# Mutations in a helical minibinder against a bacterial DUF3127 protein

The surface covered by this binder had two parts: a stretch of β-strands where exposed aromatic side chains lay among lysines and arginines, and an acidic C-terminal tail dotted with hydrophobic residues. It belonged to a bacterial DUF3127 domain-containing protein, of which the sequence below may represent a single domain.

Target sequence: MEITGRLIKKLPQQSGTSTKGEWKKQEFIIETQENFPKKICMNVWGAEKVDELAGYGEGENLKISVNIESREFNQRWYTDVRAWKVERLSEGGQEQAKPRTAGQSEITDPFSSDGGEDDLPF

Starting binder: SFSYEELLNSEAYKKFKKKYQELNDEMDRAMEEKVREVEQQGGEGLEERIEEVIRRIMNEYQGERHLLEEDLEEEFEKQQQ

Predicted structure:
């Protein structure tokens, strides 16, 4: 699933340590470019993706490939919007050729859509 | 080369699924226990405090699941050699 919008804000990085290593996470806010703009809080996981996110500036137009998952607990639903690919959309002064990965980028984050027992992470 | 179907039947994937389910079960138990503790304490902002502990625990376990996903991806890449 792909969402396009303007990067509004990057939230502070988060990290943790386990016996298997360190994890990193960063949340960020995208504003959609519709007649009634919406704000979406998304996140990336992993040091490489967090570093990549640091390379984008506020106000840039982005195309974000996301996996959306919800989990129920205590009669509430908690929704996670995880970005697994971020692409810069060219707008004024930038390279106009977009990557040829647009058709490929929607296909596989093999581990994010584990819909439980009946779905595969690929 | 290592196919998608071979991965699904692999020992690595079976271990991943088992650990993934164990983490989800452990997360649920941790949230239930911590929510019960906060409820017993009572006081002002109870609902907000419950929400905070749930979100914190979910975030920690999402981090652990991410590390499991990295391990499986690494194994799959080795099979592609």

None of these binders was made or assayed, so every structure and binding effect described here is a prediction.

The binder had 81 residues in three helices, the third providing most of the interface. Each trial applied one mutation to the template, meaning the best design up to that point, and was judged against it.

## Trial 1: Y4M

The predicted effect of Y4M, in the binder's first helix, was neutral. Tyr4 had rested against Leu120 in the target's tail, whereas methionine found no lasting partner. That ring contact apparently contributed little in the starting design, which remained the template.

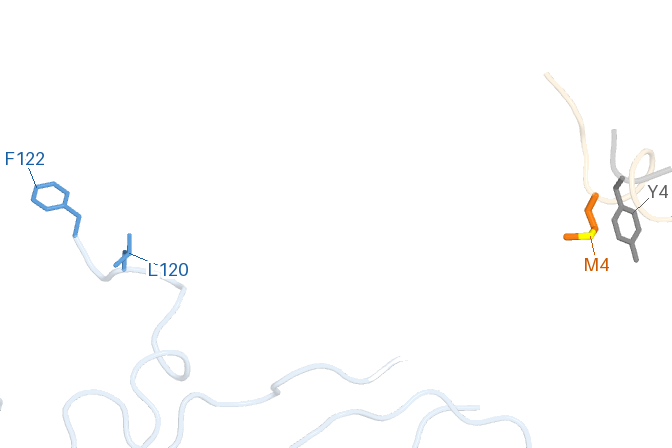
Y4M beside target Leu120 and Phe122, with the old side chain gray, the new one orange and target residues blue. The close-ups each come from a single predicted structure, whose polar contacts are dashed; the description keeps to bonds found in a majority of the models.

## Trial 2: Q62E

Q62E, in the third helix, had a positive predicted effect and was carried forward. Glutamate lay against target Trp45 as glutamine had, but also brought its charge close to the like-charged target Asp80. The binder shifted, losing the salt bridge from its Asp28 to target Arg71 and an unfavorable approach of its Lys19 to target Lys20. These mixed changes did not clearly explain the gain, though an acid may suit a site ringed by basic residues.

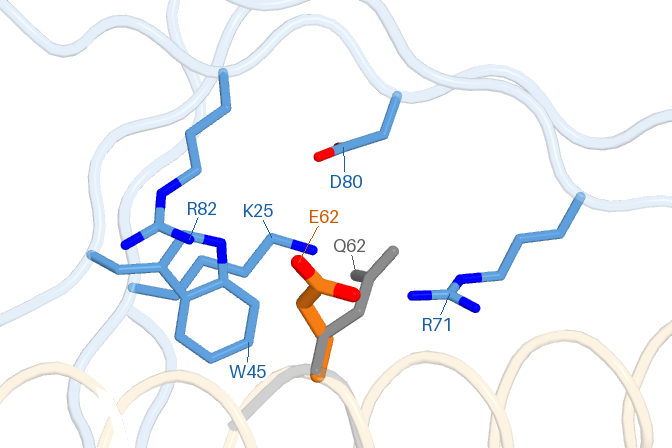
Q62E with target Lys25, Trp45, Arg71, Asp80 and Arg82.

## Trial 3: E51L

For E51L, earlier in the third helix, the predicted effect was negative. Glu51 had formed a salt bridge with target Arg76 and a hydrogen bond with target Tyr78, while also lying against that ring. Leucine touched both residues but could make neither polar interaction, which probably accounted for the decline. Binder Arg55 also lost contact with Tyr78, and the mutation was dropped.

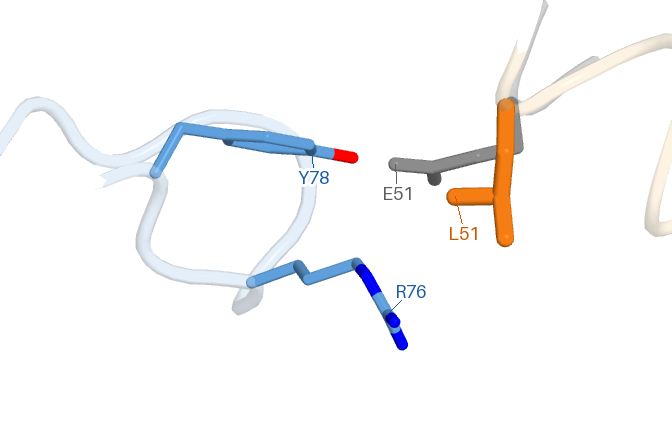
E51L with target Arg76 and Tyr78.

## Trial 4: E73T

E73T, late in the third helix, was neutral in the predictions and was not kept. Neither glutamate nor threonine held a consistent contact with the target here, so removing the charge disturbed no evident interaction.

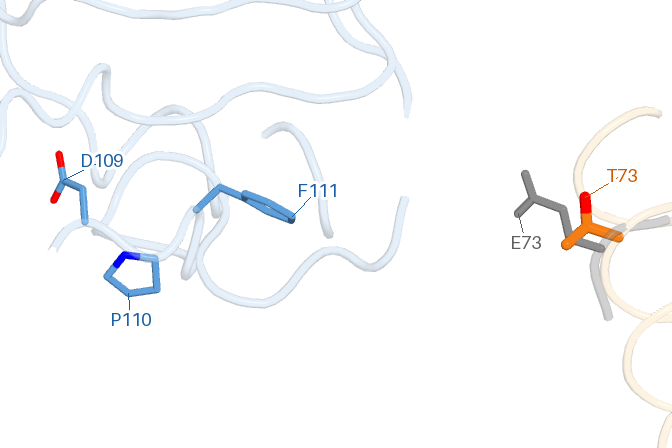
E73T near target Asp109, Pro110 and Phe111.

## Trial 5: N59L

The predicted effect of N59L, midway along the third helix, was positive, and Leu59 joined the template. Asparagine had hydrogen-bonded to target Gln14 and Lys25. Leucine instead settled against target Trp23, Lys25 and Trp45. Two indole rings and a lysine's hydrocarbon stem offer a largely nonpolar surface, and covering it was probably worth more than hydrogen bonds for which water could compete.

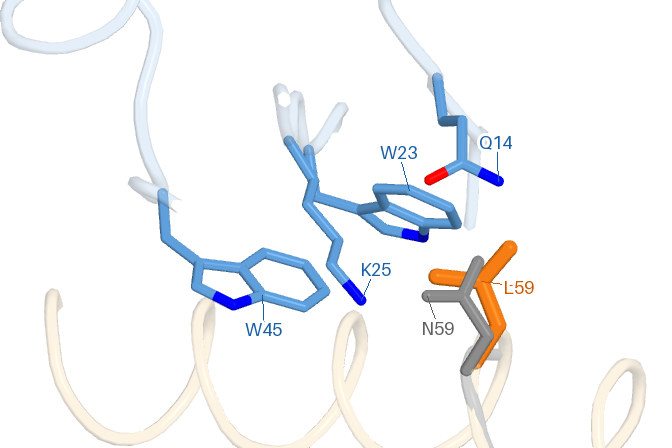
N59L with target Gln14, Trp23, Lys25 and Trp45.

## Trial 6: E51W

E51W had a negative predicted effect, so the template retained Glu51. Tryptophan leaned on target Arg76 and Tyr78 but gave up glutamate's salt bridge and hydrogen bond. An aromatic ring can stack favorably with such partners, yet it fell short as leucine had, suggesting that the carboxylate was what this site valued.

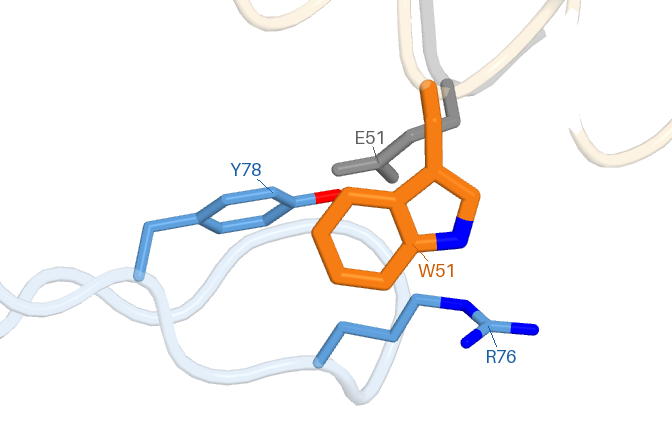
E51W with target Arg76 and Tyr78.

## Trial 7: L72F

With L72F, in the third helix, the predicted effect was neutral and the template stood. Leucine had touched target Phe122, while phenylalanine met target Phe111 in a shifted pose. Binder Leu8 gained contact with target Pro121, but binder Leu59 lost target Lys25, and binder Glu73 reached Phe111 while nearing the target's acidic Asp109. The larger ring seemed to trade contacts without a net benefit.

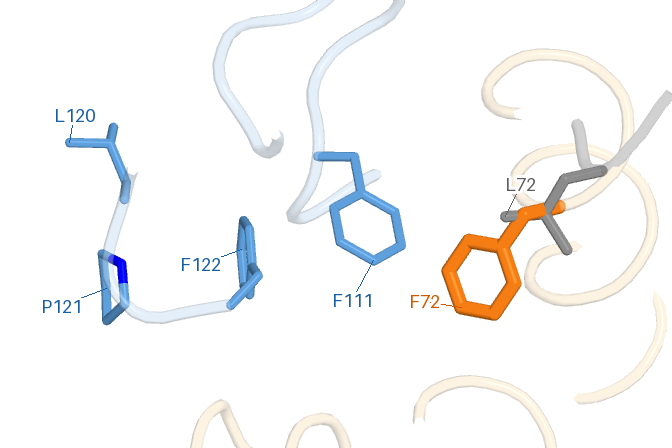
L72F with target Phe111, Leu120, Pro121 and Phe122.

## Trial 8: L23K

L23K, in the second helix, came out neutral in the predictions and was set aside. Neither side chain engaged the target consistently, which probably explained the tolerance. Among the changes elsewhere, target Arg71 exchanged a hydrogen bond with binder Asn24 for a salt bridge with binder Asp28.

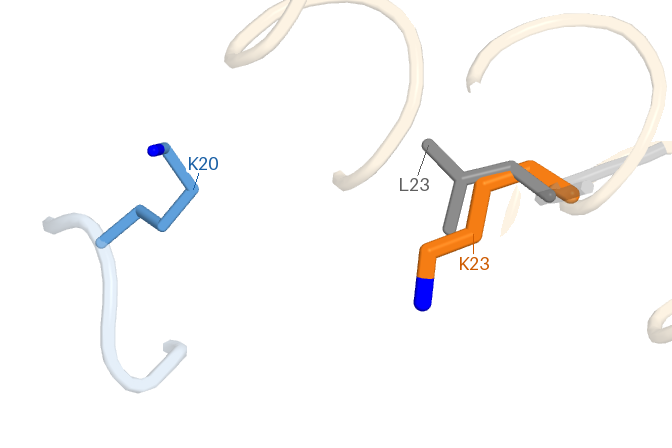
L23K near target Lys20.

## Trial 9: H66F

H66F, in the third helix, produced a positive predicted effect and entered the template. Histidine had touched target Trp45 and hydrogen-bonded to target Arg82. Phenylalanine surrendered that bond but spread across target Trp23, Trp45 and Gly46, while binder Phe16 gained contact with target Phe122. As at position 59, a nonpolar side chain appeared to suit the tryptophans better, and glycine's lack of a side chain may have left room for the ring.

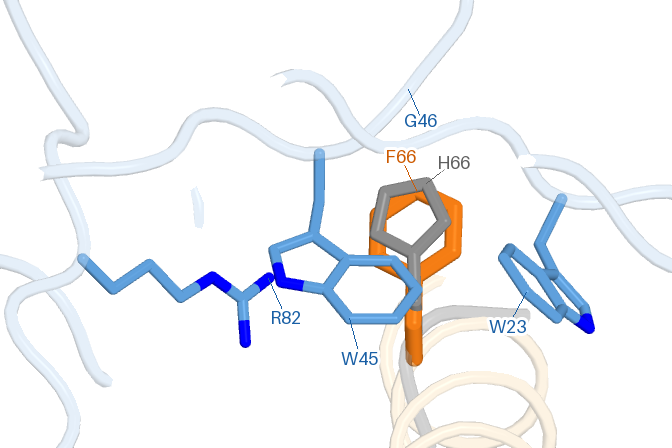
H66F with target Trp23, Trp45, Gly46 and Arg82.

## Trial 10: F16N

The predicted effect was negative for F16N, in the second helix, and it was discarded. Phe16 had rested on Phe122, the target's last residue, while the smaller, polar asparagine made no stable target contact. The pose moved, and binder Tyr4 let go of target Leu120. A looser hold on the tail was a plausible cause, although the ring may also have supported the binder's own fold.

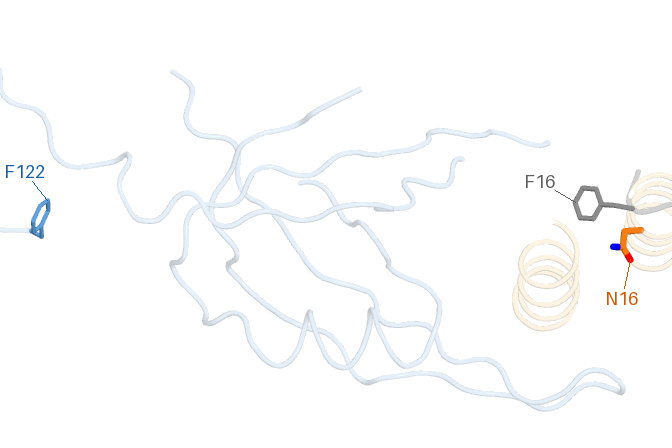
F16N with target Phe122.

## Trial 11: I50V

I50V, near the start of the third helix, had a neutral predicted effect and was not adopted. Isoleucine had no regular target partner, and valine only grazed target Asn74. Binder Leu59 lost target Lys25 and binder Glu64 lost its hydrogen bond to target Ser18, without evident cost.

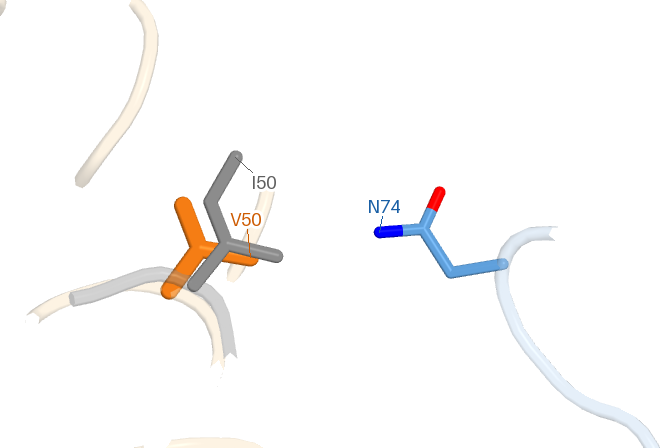
I50V near target Asn74.

## Trial 12: I54V

The same shortening one turn along, I54V, was predicted to be neutral, leaving the template unchanged. Valine preserved isoleucine's contacts with target Phe73 and Tyr78, and binder Val35 now reached Phe73 too. A smaller β-branched side chain was apparently enough to span the two rings.

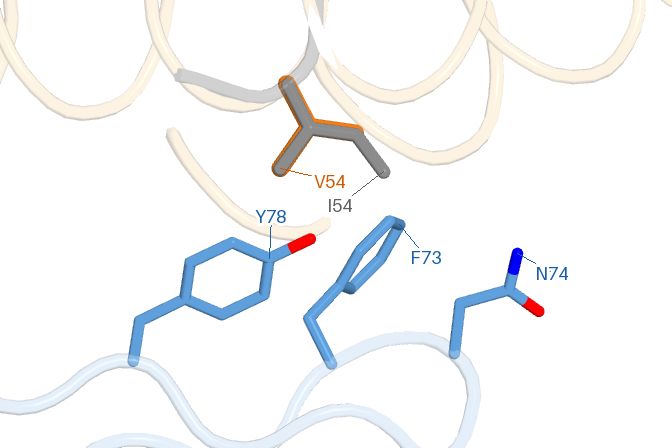
I54V with target Phe73, Asn74 and Tyr78.

## Trial 13: L8I

For L8I, in the first helix, the predicted effect was neutral, and Leu8 stayed. Leucine had contacted target Leu120, whereas isoleucine contacted the adjacent Pro121, and binder Tyr4 made the same switch. The tail seemed able to offer either nonpolar partner on similar terms.

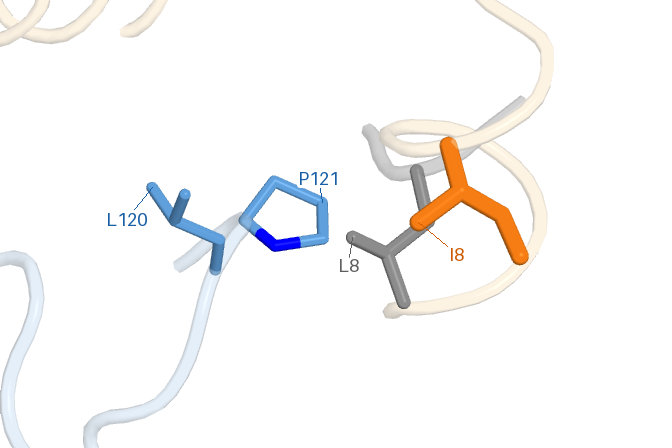
L8I with target Leu120 and Pro121.

## Trial 14: E73K

The charge reversal E73K had a neutral predicted effect and was left out. In this template Glu73 touched target Pro110; lysine lay against target Phe111 and Phe122 instead, forming no salt bridge with the acidic tail. Binder Phe16 lost Phe122, while binder Leu7, Leu8 and Tyr13 gained tail contacts, so the changes may have offset one another.

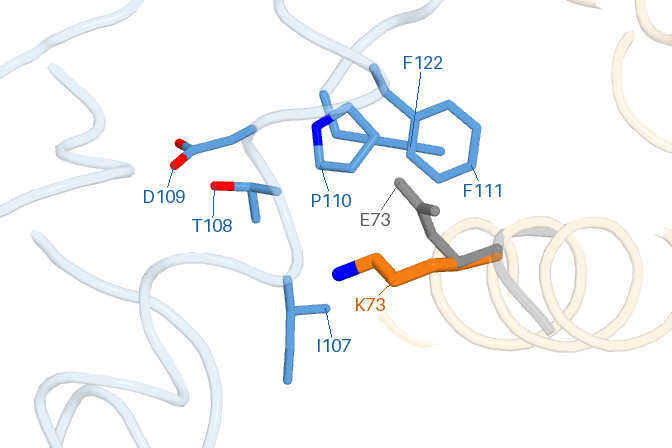
E73K with target Asp109, Pro110, Phe111, Phe122 and nearby residues.

## Trial 15: E73D

E73D registered as neutral in the predictions and was not retained. The shorter acid lost glutamate's contact with target Pro110 and found no replacement. In the shifted pose, binder Tyr4 and Phe16 released target Leu120 and Phe122, while binder Asp71 formed a salt bridge with target Lys20. That these losses were tolerated cautioned against blaming the F16N result on tail contacts alone.

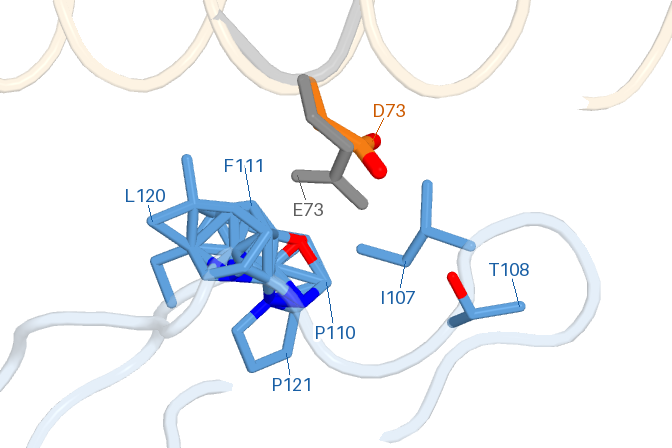
E73D, with the old binder laid onto the new pose, near target Pro110, Phe111, Leu120 and Pro121.

## Trial 16: F76W

The predicted effect of F76W, toward the end of the third helix, was neutral, so Phe76 remained. Phenylalanine had sat against target Leu120, but the bulkier tryptophan only brushed Leu120 and Phe111. A new salt bridge between binder Asp71 and target Lys20 may have compensated for the lighter packing.

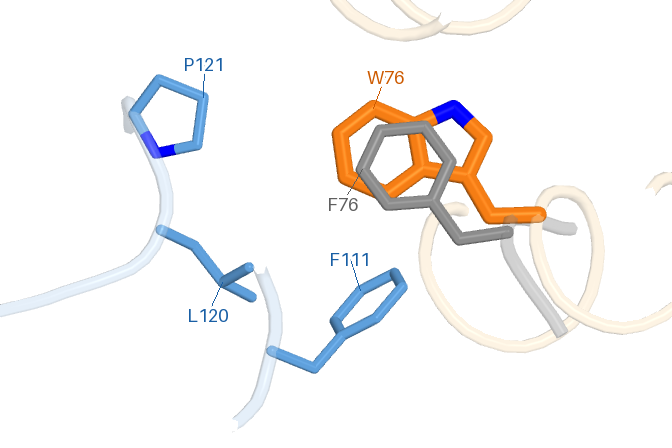
F76W with target Phe111, Leu120 and Pro121.

## Trial 17: E73R

E73R left the template in place, with a neutral predicted effect. Arginine traded glutamate's contact with target Pro110 for one with target Phe122, and binder Phe16 moved from Phe122 to Pro121. With threonine, lysine, aspartate and arginine all tolerated, position 73 appeared indifferent to charge and length.

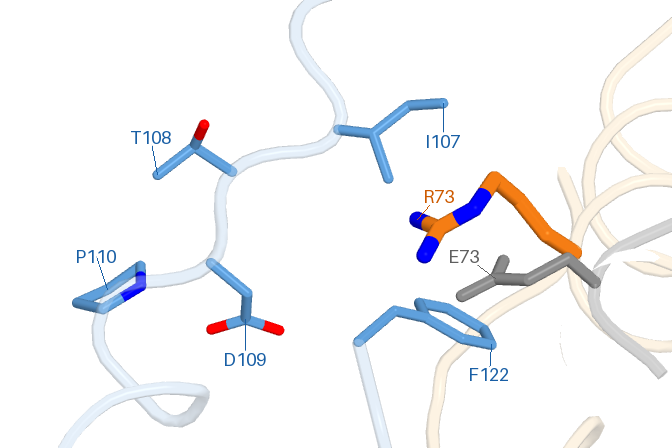
E73R with target Asp109, Pro110, Phe122 and nearby residues.

## Trial 18: I54M

I54M, in the third helix, carried a negative predicted effect and was rejected. Isoleucine had touched both target Phe73 and Tyr78, but methionine kept only Phe73. Binder Glu51 and Arg55 also stopped packing against Tyr78, and binder Tyr4 lost target Leu120. Since valine had been tolerated, a compact, branched shape probably seated this part of the helix better than a long, flexible chain.

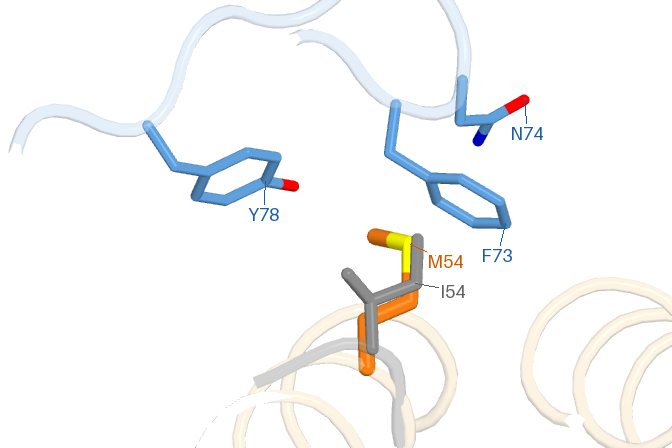
I54M with target Phe73, Asn74 and Tyr78.

## Trial 19: E62L

For E62L, in the third helix, the predicted effect was negative, and Glu62 was kept. By now glutamate formed a salt bridge with target Lys25, besides touching target Trp45 and lying near target Asp80. Leucine kept only the Trp45 contact, and binder Phe16, Arg55 and Leu59 lost target Phe122, Tyr78 and Trp45, respectively. Glutamate had outperformed both glutamine and leucine, suggesting that its charge was useful despite the nearby aspartate.

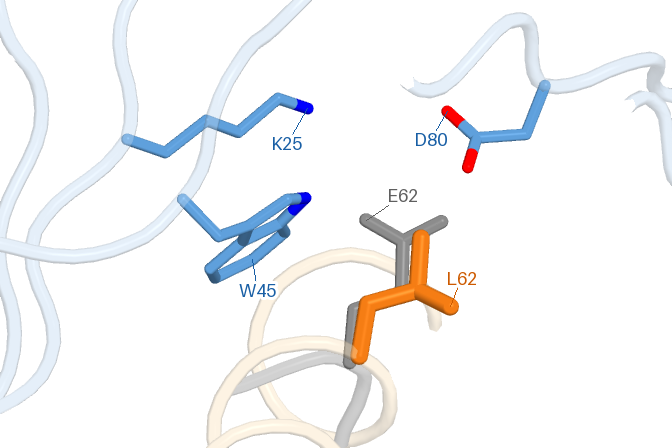
E62L with target Lys25, Trp45 and Asp80.

## The final design

The best design emerged from trial 9 and combined Q62E, N59L and H66F. Its predicted binding was far better than that of the starting design, and its interface was modelled with confidence.

Final binder: SFSYEELLNSEAYKKFKKKYQELNDEMDRAMEEKVREVEQQGGEGLEERIEEVIRRIMLEYEGERFLLEEDLEEEFEKQQQ

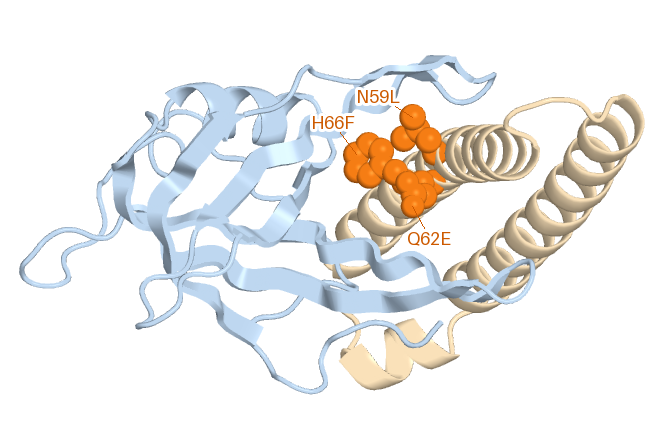
The final complex, with the target pale blue, the binder pale orange and side chains that differ from the start shown as orange spheres.

## What this target wants from a binder

The predictions favored nonpolar cover over target Trp23 and Trp45, supplied by leucine at binder position 59 and phenylalanine at 66, even at the expense of hydrogen bonds. Between them, position 62 did best with glutamate, within reach of target Lys25. Around target Phe73, Arg76 and Tyr78, they favored glutamate at binder position 51 and a compact, branched residue, isoleucine or valine, at 54.

Contacts with the target's tail were more interchangeable. Binder Phe16 was worth preserving, but the substitutions tried at positions 4, 8, 72, 73 and 76 made little predicted difference, as did those at the peripheral positions 23 and 50.

The changes to avoid, according to the predictions, were hydrophobic replacements for binder Glu51 or Glu62, a long, flexible side chain at 54 and a small polar one at 16. Added hydrophobicity helped over the target's tryptophans, but not where it displaced a glutamate paired with a basic target residue.